# Minibinder substitutions against a TUDOR domain protein

The target was hypervirulence associated protein TUDOR domain-containing protein.

Target sequence: MAFSTGDRVQWNTPQGPTQGTVRSTHTDEFEFKGQTFKATDDDPVHEVESEKTGSQAAHHASALEAAPED

Starting binder sequence: SKEEELEADAAAEEATSIINNMDDNISFKAAGRLLESMLTLINYYGVKFRKTGSRRARRLAIHWINEYIKLLKIVARKLASQ

Co-folded model of the target and the binder:
């Protein structure tokens, strides 16, 4: 399932689940922080900004879930 | 410190992104970034375990040590195939 810019999402880390905001979406191969991500229309890659750290990370939509509502 | 914890959290986010999207063809540049992030995590949780005895810190230190070993094996295989 794909997300839109501004959506609040979460993903798992060994420290636990963490939340962020979708800032961009790629549907074709691109490079992010020296790593090639093979985004496709069926499994796009989102750049997400972490709520906790402010850092951006790239994740396939399939690795993300909608963040729980408050 | 809170600054060190934030740095460790950022390292975990970066490492998770790289690991979830890598295979045996990981670039040496991305592998270098992953290595640096994992060493930060190993140091942070290793020190926290030594100072506090936290079982969570011990578990996380061991986790990242194991991930570090996996990365080294991937890099070694990649070099051997060149």
């Amino acid at each position: 399932m794909a997300f839109s810019t501004g959506d609040r999402v979460q993903w798992n880390t060994p420290q636990g689940p963490t939340q962020g905001t979708v800032r961009s979406t790629h549907t074709d191969e691109f490079e992010f922080k020296g790593q090639t991500f093979k985004a496709t229309d069926d499994d796009p890659v989102h750049e997400v900004e972490s709520e906790k750290t402010g850092s951006q990370a790239a994740h396939h939509a399939s690795a993300l879930e909608a963040a729980p509502e408050d | 410190s809170k600054e060190e914890e934030l740095e460790a959290d950022a390292a975990a986010e970066e490492a998770t992104s790289i690991i979830n999207n890598m295979d045996d063809n990981i670039s040496f540049k991305a592998a270098g970034r992953l290595l640096e992030s994992m060493l930060t995590l190993i140091n942070y949780y290793g020190v926290k375990f030594r100072k506090t005895g936290s079982r969570r810190a011990r578990r996380l230190a061991i986790h990242w040590i194991n991930e570090y070993i996996k990365l080294l094996k991937i890099v070694a295989r990649k070099l051997a195939s060149q």

Every structure and outcome described here came from computational prediction, and none was measured in an experiment.

## 1. Lys29 to Phe

Changing the binder's Lys29 to Phe left predicted binding essentially unchanged, so the starting design remained the running best. The lysine, in helix 2, rested against target Gly34, and the ring reached target Lys33 as well. Binder Ala30 lost its contact with target Gln35, which may have offset any gain.

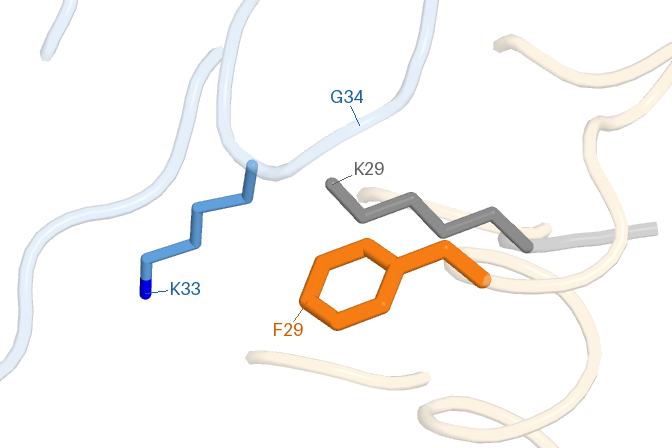
Lys29 to Phe beside target Lys33 and Gly34, with the old side chain gray, the new one orange and target residues blue. Here and below, any dashes link polar atoms that lie close in one sampled model; the discussion ignores those that don't recur across predictions.

## 2. Leu60 to Arg

Leu60 to Arg, in helix 3, gave lower predicted affinity and was dropped. Leucine had lain against target Pro14 and Gln15. Arginine stayed on Gln15 and hydrogen-bonded to its backbone, but left Pro14, while binder Arg56 lost its own bond to that backbone. The new polar contact was probably a poor trade for nonpolar cover on the proline ring.

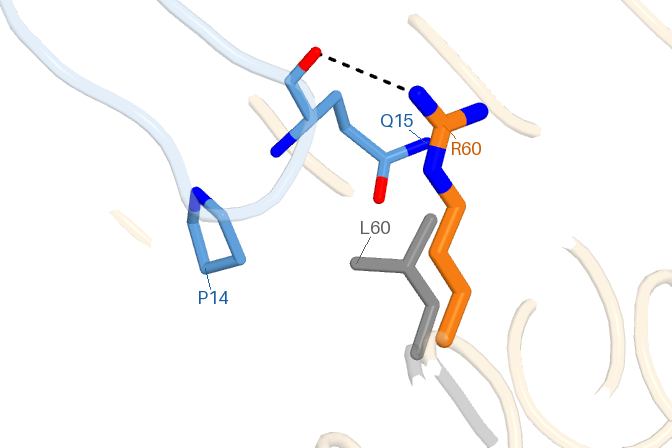
Leu60 to Arg, with target Pro14 and Gln15.

## 3. Ser17 to Ala

With Ser17 to Ala, predicted binding was improved, and this mutant became the running best. The serine, in helix 1, had hydrogen-bonded to the backbone of target Ala58, whereas alanine only grazed that area. Binder Asn21 also exchanged a hydrogen bond with target Gln35 for one with the backbone of target Thr36. That rearrangement, or alanine's greater preference for helices, may have outweighed the lost bond.

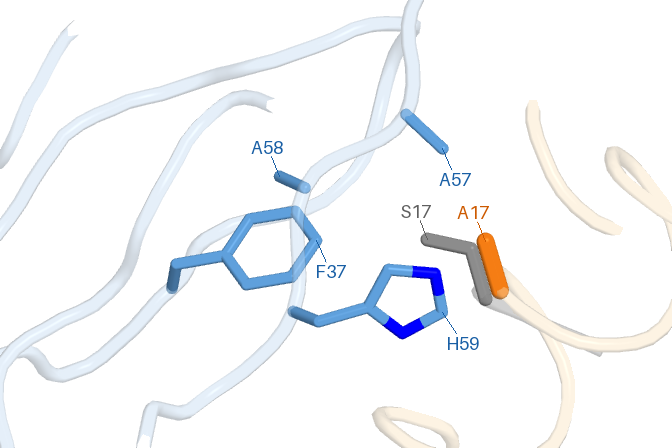
Ser17 to Ala, near target Phe37, Ala57, Ala58 and His59.

## 4. Glu13 to His

Glu13 to His reduced predicted binding relative to the new running best and was not kept. From helix 1, glutamate had hydrogen-bonded to target Ser50 and Thr53 and leaned on Thr53. Histidine instead bonded to target Ser55 and His59 and lay against Trp11 and nearby residues. These new contacts apparently could not replace the negative charge or the fit against Thr53.

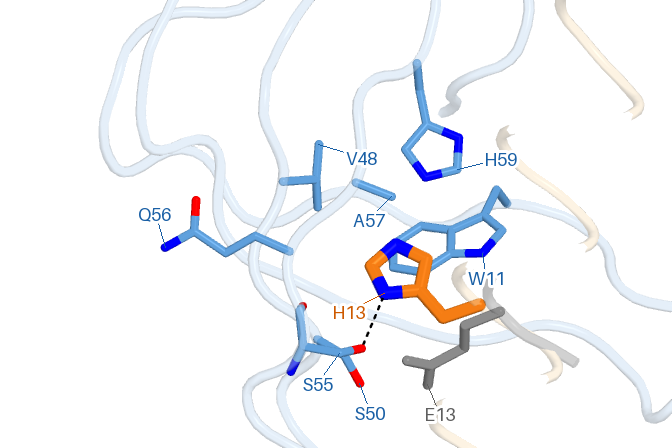
Glu13 to His, among target residues including Trp11, Ser50, Ser55 and His59.

## 5. Tyr45 to Pro

Predicted affinity was lower for Tyr45 to Pro, so the tyrosine stayed. It had extended from helix 2 to lie against target Gln15 and hydrogen-bond with it. Proline made no lasting target contact, although binder Ala12 and Trp64 picked up contacts with Gln15. Losing the direct bond is one plausible cause. Another is helix strain, since proline lacks a backbone amide hydrogen.

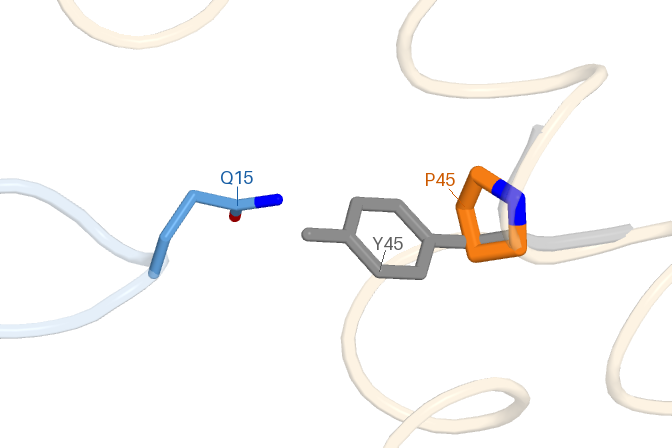
Tyr45 to Pro, beside target Gln15.

## 6. Leu6 to Ile

Leu6 to Ile made no appreciable difference to predicted binding, and the running best stood. Leucine, early in helix 1, sat against target Lys52 and Thr53. Isoleucine only brushed Thr53, and binder Asp9 no longer pressed against Lys52. Close packing at this end of the helix therefore seemed to contribute little.

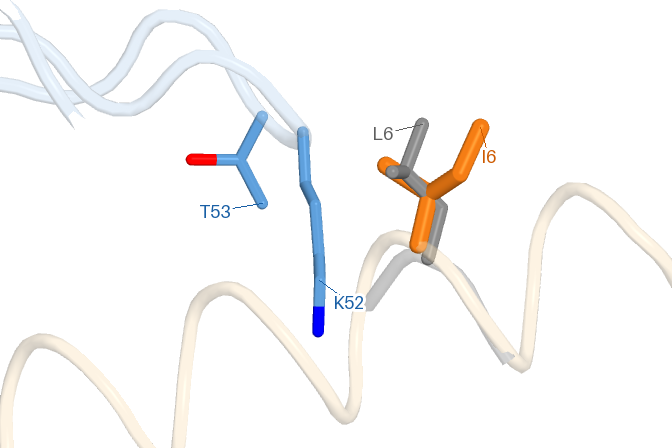
Leu6 to Ile, with target Lys52 and Thr53.

## 7. Lys73 to Arg

The Lys73 to Arg mutant had about the same predicted affinity and was set aside. Neither side chain at this helix 3 position made a persistent contact with the target. The substitution also preserved the positive charge, so it probably altered little that the target would encounter.

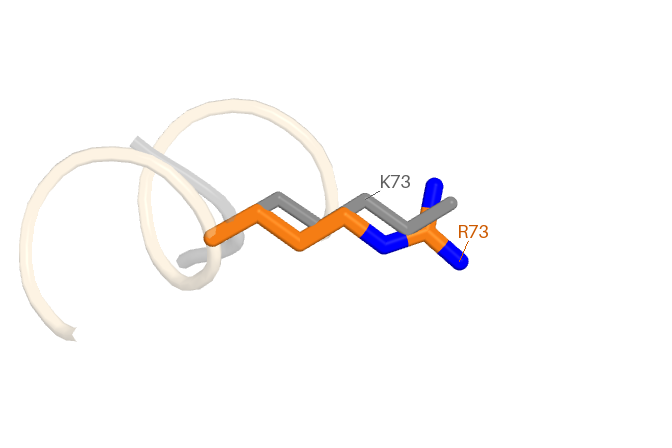
Lys73 to Arg, with no target residue close enough to draw.

## 8. Glu13 to Gln

Glu13 to Gln lowered predicted affinity and was discarded. Glutamine kept the hydrogen bonds to target Ser50 and Thr53 and added bonds to Thr18 and Ser55, but neither it nor binder Leu6 sat snugly on Thr53. As with histidine, a wider set of contacts did not help. Both substitutions removed the carboxylate, suggesting that its charge or its particular fit among the target's hydroxyl groups mattered.

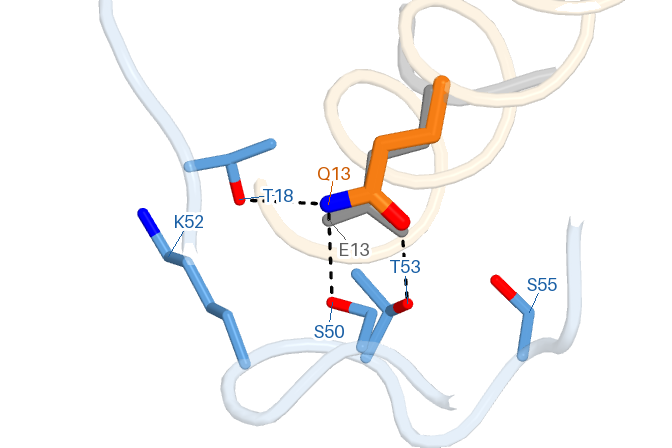
Glu13 to Gln, surrounded by target Thr18, Ser50, Lys52, Thr53 and Ser55.

## 9. Asn21 to Trp

Predicted binding was greatly reduced by Asn21 to Trp, which was not carried forward. Asparagine, in helix 1, had rested on target Phe37 while hydrogen-bonding to target His60 and the Thr36 backbone. Tryptophan lay against Phe37 and His60 but made neither bond, and the backbone of binder Ile18 lost its bond to target Gln35. The bulky indole likely disrupted a site suited to a compact polar group.

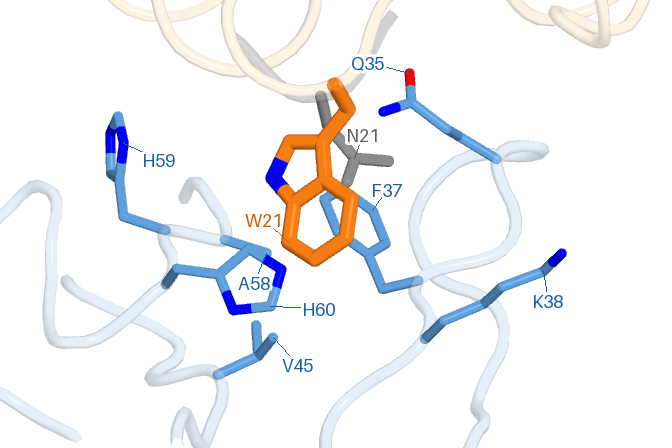
Asn21 to Trp, near target residues including Gln35, Phe37 and His60.

## 10. His63 to Tyr

His63 to Tyr left predicted affinity about level, and histidine was retained. Both rings reached from helix 3 to lie against target Pro14. Aromatic faces commonly pair well with proline, and the preserved contact may explain why either ring served.

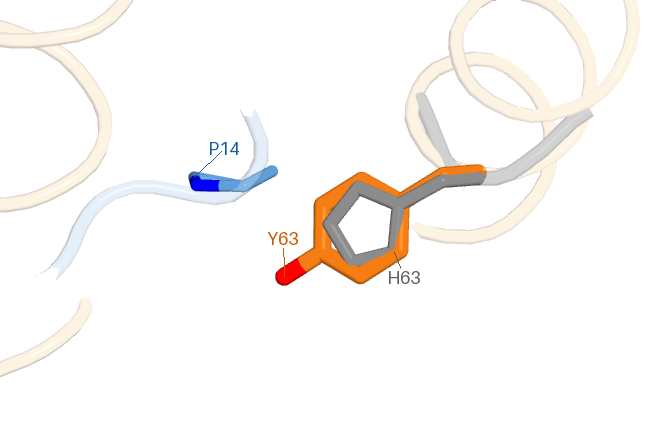
His63 to Tyr, next to target Pro14.

## 11. Tyr45 to Gln

After Tyr45 to Gln, predicted binding was effectively unchanged, and the running best kept its tyrosine. Glutamine gave up the ring's packing against target Gln15 but still hydrogen-bonded to it. Binder Ala12 and Trp64 gained the same Gln15 contacts seen in the proline mutant. The contrast with proline suggested that the hydrogen bond, an intact helix or both counted for more than the ring.

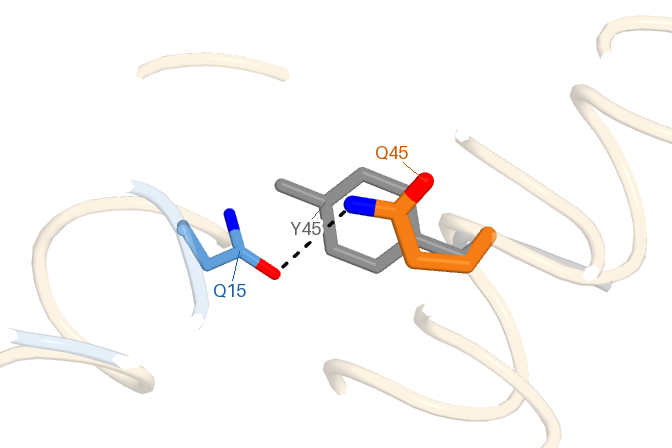
Tyr45 to Gln, with target Gln15.

## 12. Ala10 to Thr

Ala10 to Thr had little effect on predicted affinity and was not adopted. Alanine, in helix 1, fitted against target Thr53, whereas threonine only skimmed Thr53 and Ser55. Target Lys52 also lost its contact with binder Leu6 and its salt bridge with binder Asp9, so those interactions appeared dispensable.

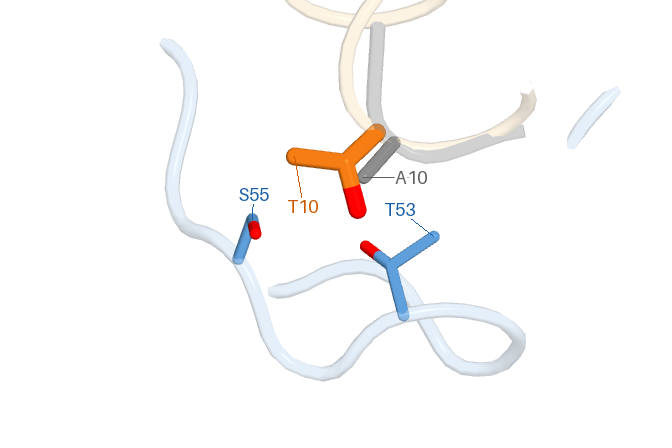
Ala10 to Thr, beside target Thr53 and Ser55.

## 13. Leu6 to Val

Predicted binding held steady with Leu6 to Val, and leucine stayed in place. The shorter valine lost leucine's contact with target Lys52 and scarcely reached Thr53. This echoed the isoleucine mutant and again implied that position 6 was tolerant, at least among branched nonpolar side chains.

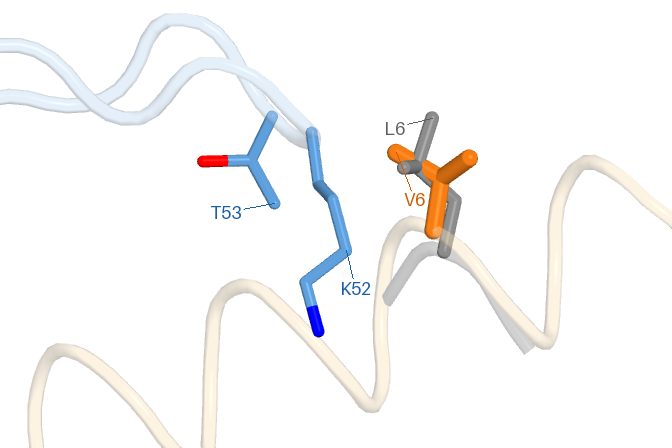
Leu6 to Val, near target Lys52 and Thr53.

## 14. Arg33 to Glu

The Arg33 to Glu substitution, in helix 2, reduced predicted binding and was dropped. The binder's arginine had lain against the target's Lys33 despite their like charges. Glutamate offered a complementary charge, yet made only glancing contact and no salt bridge. Packing by the long arginine side chain may have been worth more than relief from repulsion.

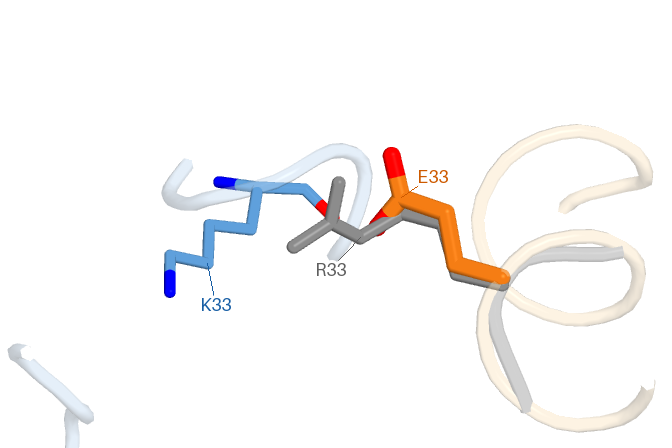
Binder Arg33 to Glu, beside target Lys33.

## 15. Leu60 to Trp

Leu60 to Trp produced no clear change in predicted affinity and was not kept. Tryptophan stayed against target Pro14 but left Gln15. Binder His63 lost contact with Pro14, and binder Arg56 lost its bond to the Gln15 backbone. Because that bond also vanished with Leu60 to Arg, the comparison pointed to contact between position 60 and Pro14 as the more important feature.

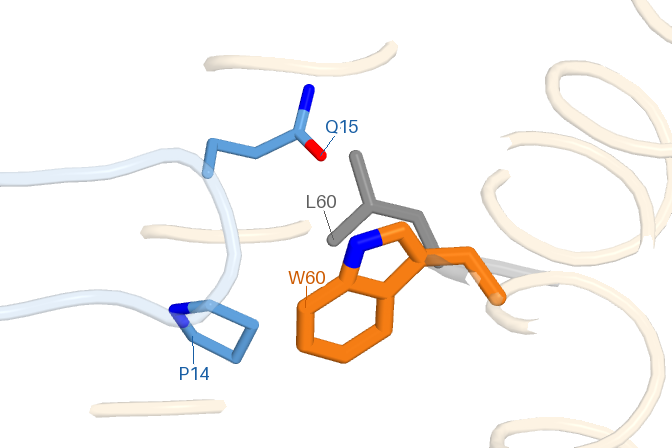
Leu60 to Trp, with target Pro14 and Gln15.

## 16. Met38 to Leu

Met38 to Leu gave higher predicted affinity, and the mutant became the running best. Neither residue at this helix 2 position was in sustained contact with the target, so direct contacts did not explain the gain. Leucine is less flexible than methionine and might have steadied the binder's own fold.

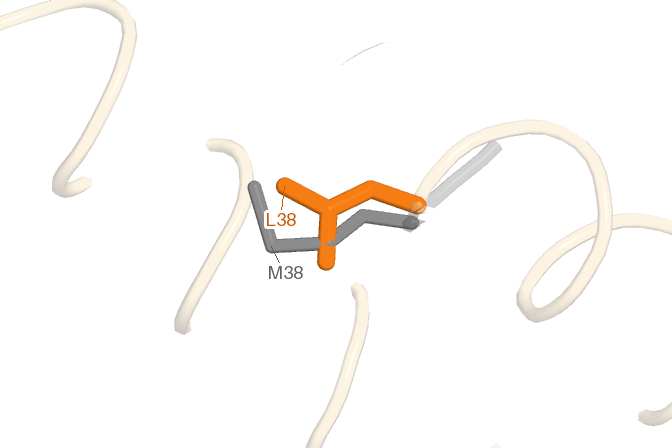
Met38 to Leu, with no target residue near enough to show.

## The overall best design

The best design combined Ser17 to Ala with Met38 to Leu. Its predicted affinity was far higher than that of the starting design, and its interface was modelled with confidence.

Final binder sequence: SKEEELEADAAAEEATAIINNMDDNISFKAAGRLLESLLTLINYYGVKFRKTGSRRARRLAIHWINEYIKLLKIVARKLASQ

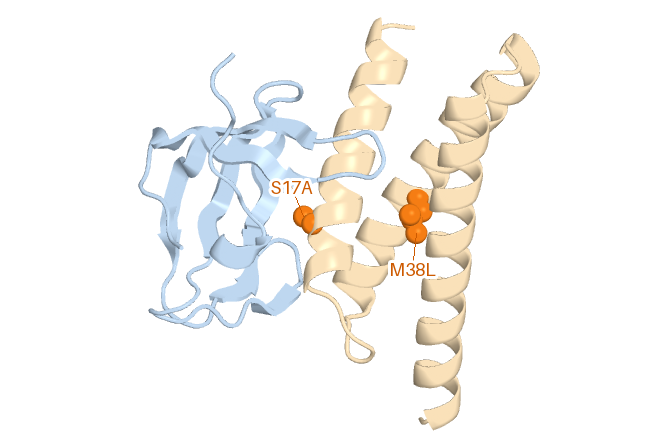
The whole final complex, with the target pale blue, the binder pale orange and the side chains that differ from the start as orange spheres.

## What the predictions favored

The clearest preferences at the interface lay in binder helix 1. The predictions favored glutamate at position 13, facing target Ser50 and Thr53, and a compact polar asparagine at position 21, beside target Thr36 and Phe37. Elsewhere on the binder, they favored a nonpolar side chain at 60 to cover target Pro14, a helix-compatible hydrogen-bonding residue at 45 for target Gln15, and arginine over glutamate at 33. Alanine at 17 and leucine at 38 improved predicted binding with little or no target contact, while positions 6, 10, 29, 63 and 73 tolerated the substitutions tried.

The binder changes to avoid, by these predictions, were a bulky ring at 21 above all, along with loss of the carboxylate at 13, proline at 45, arginine at 60 and charge reversal at 33.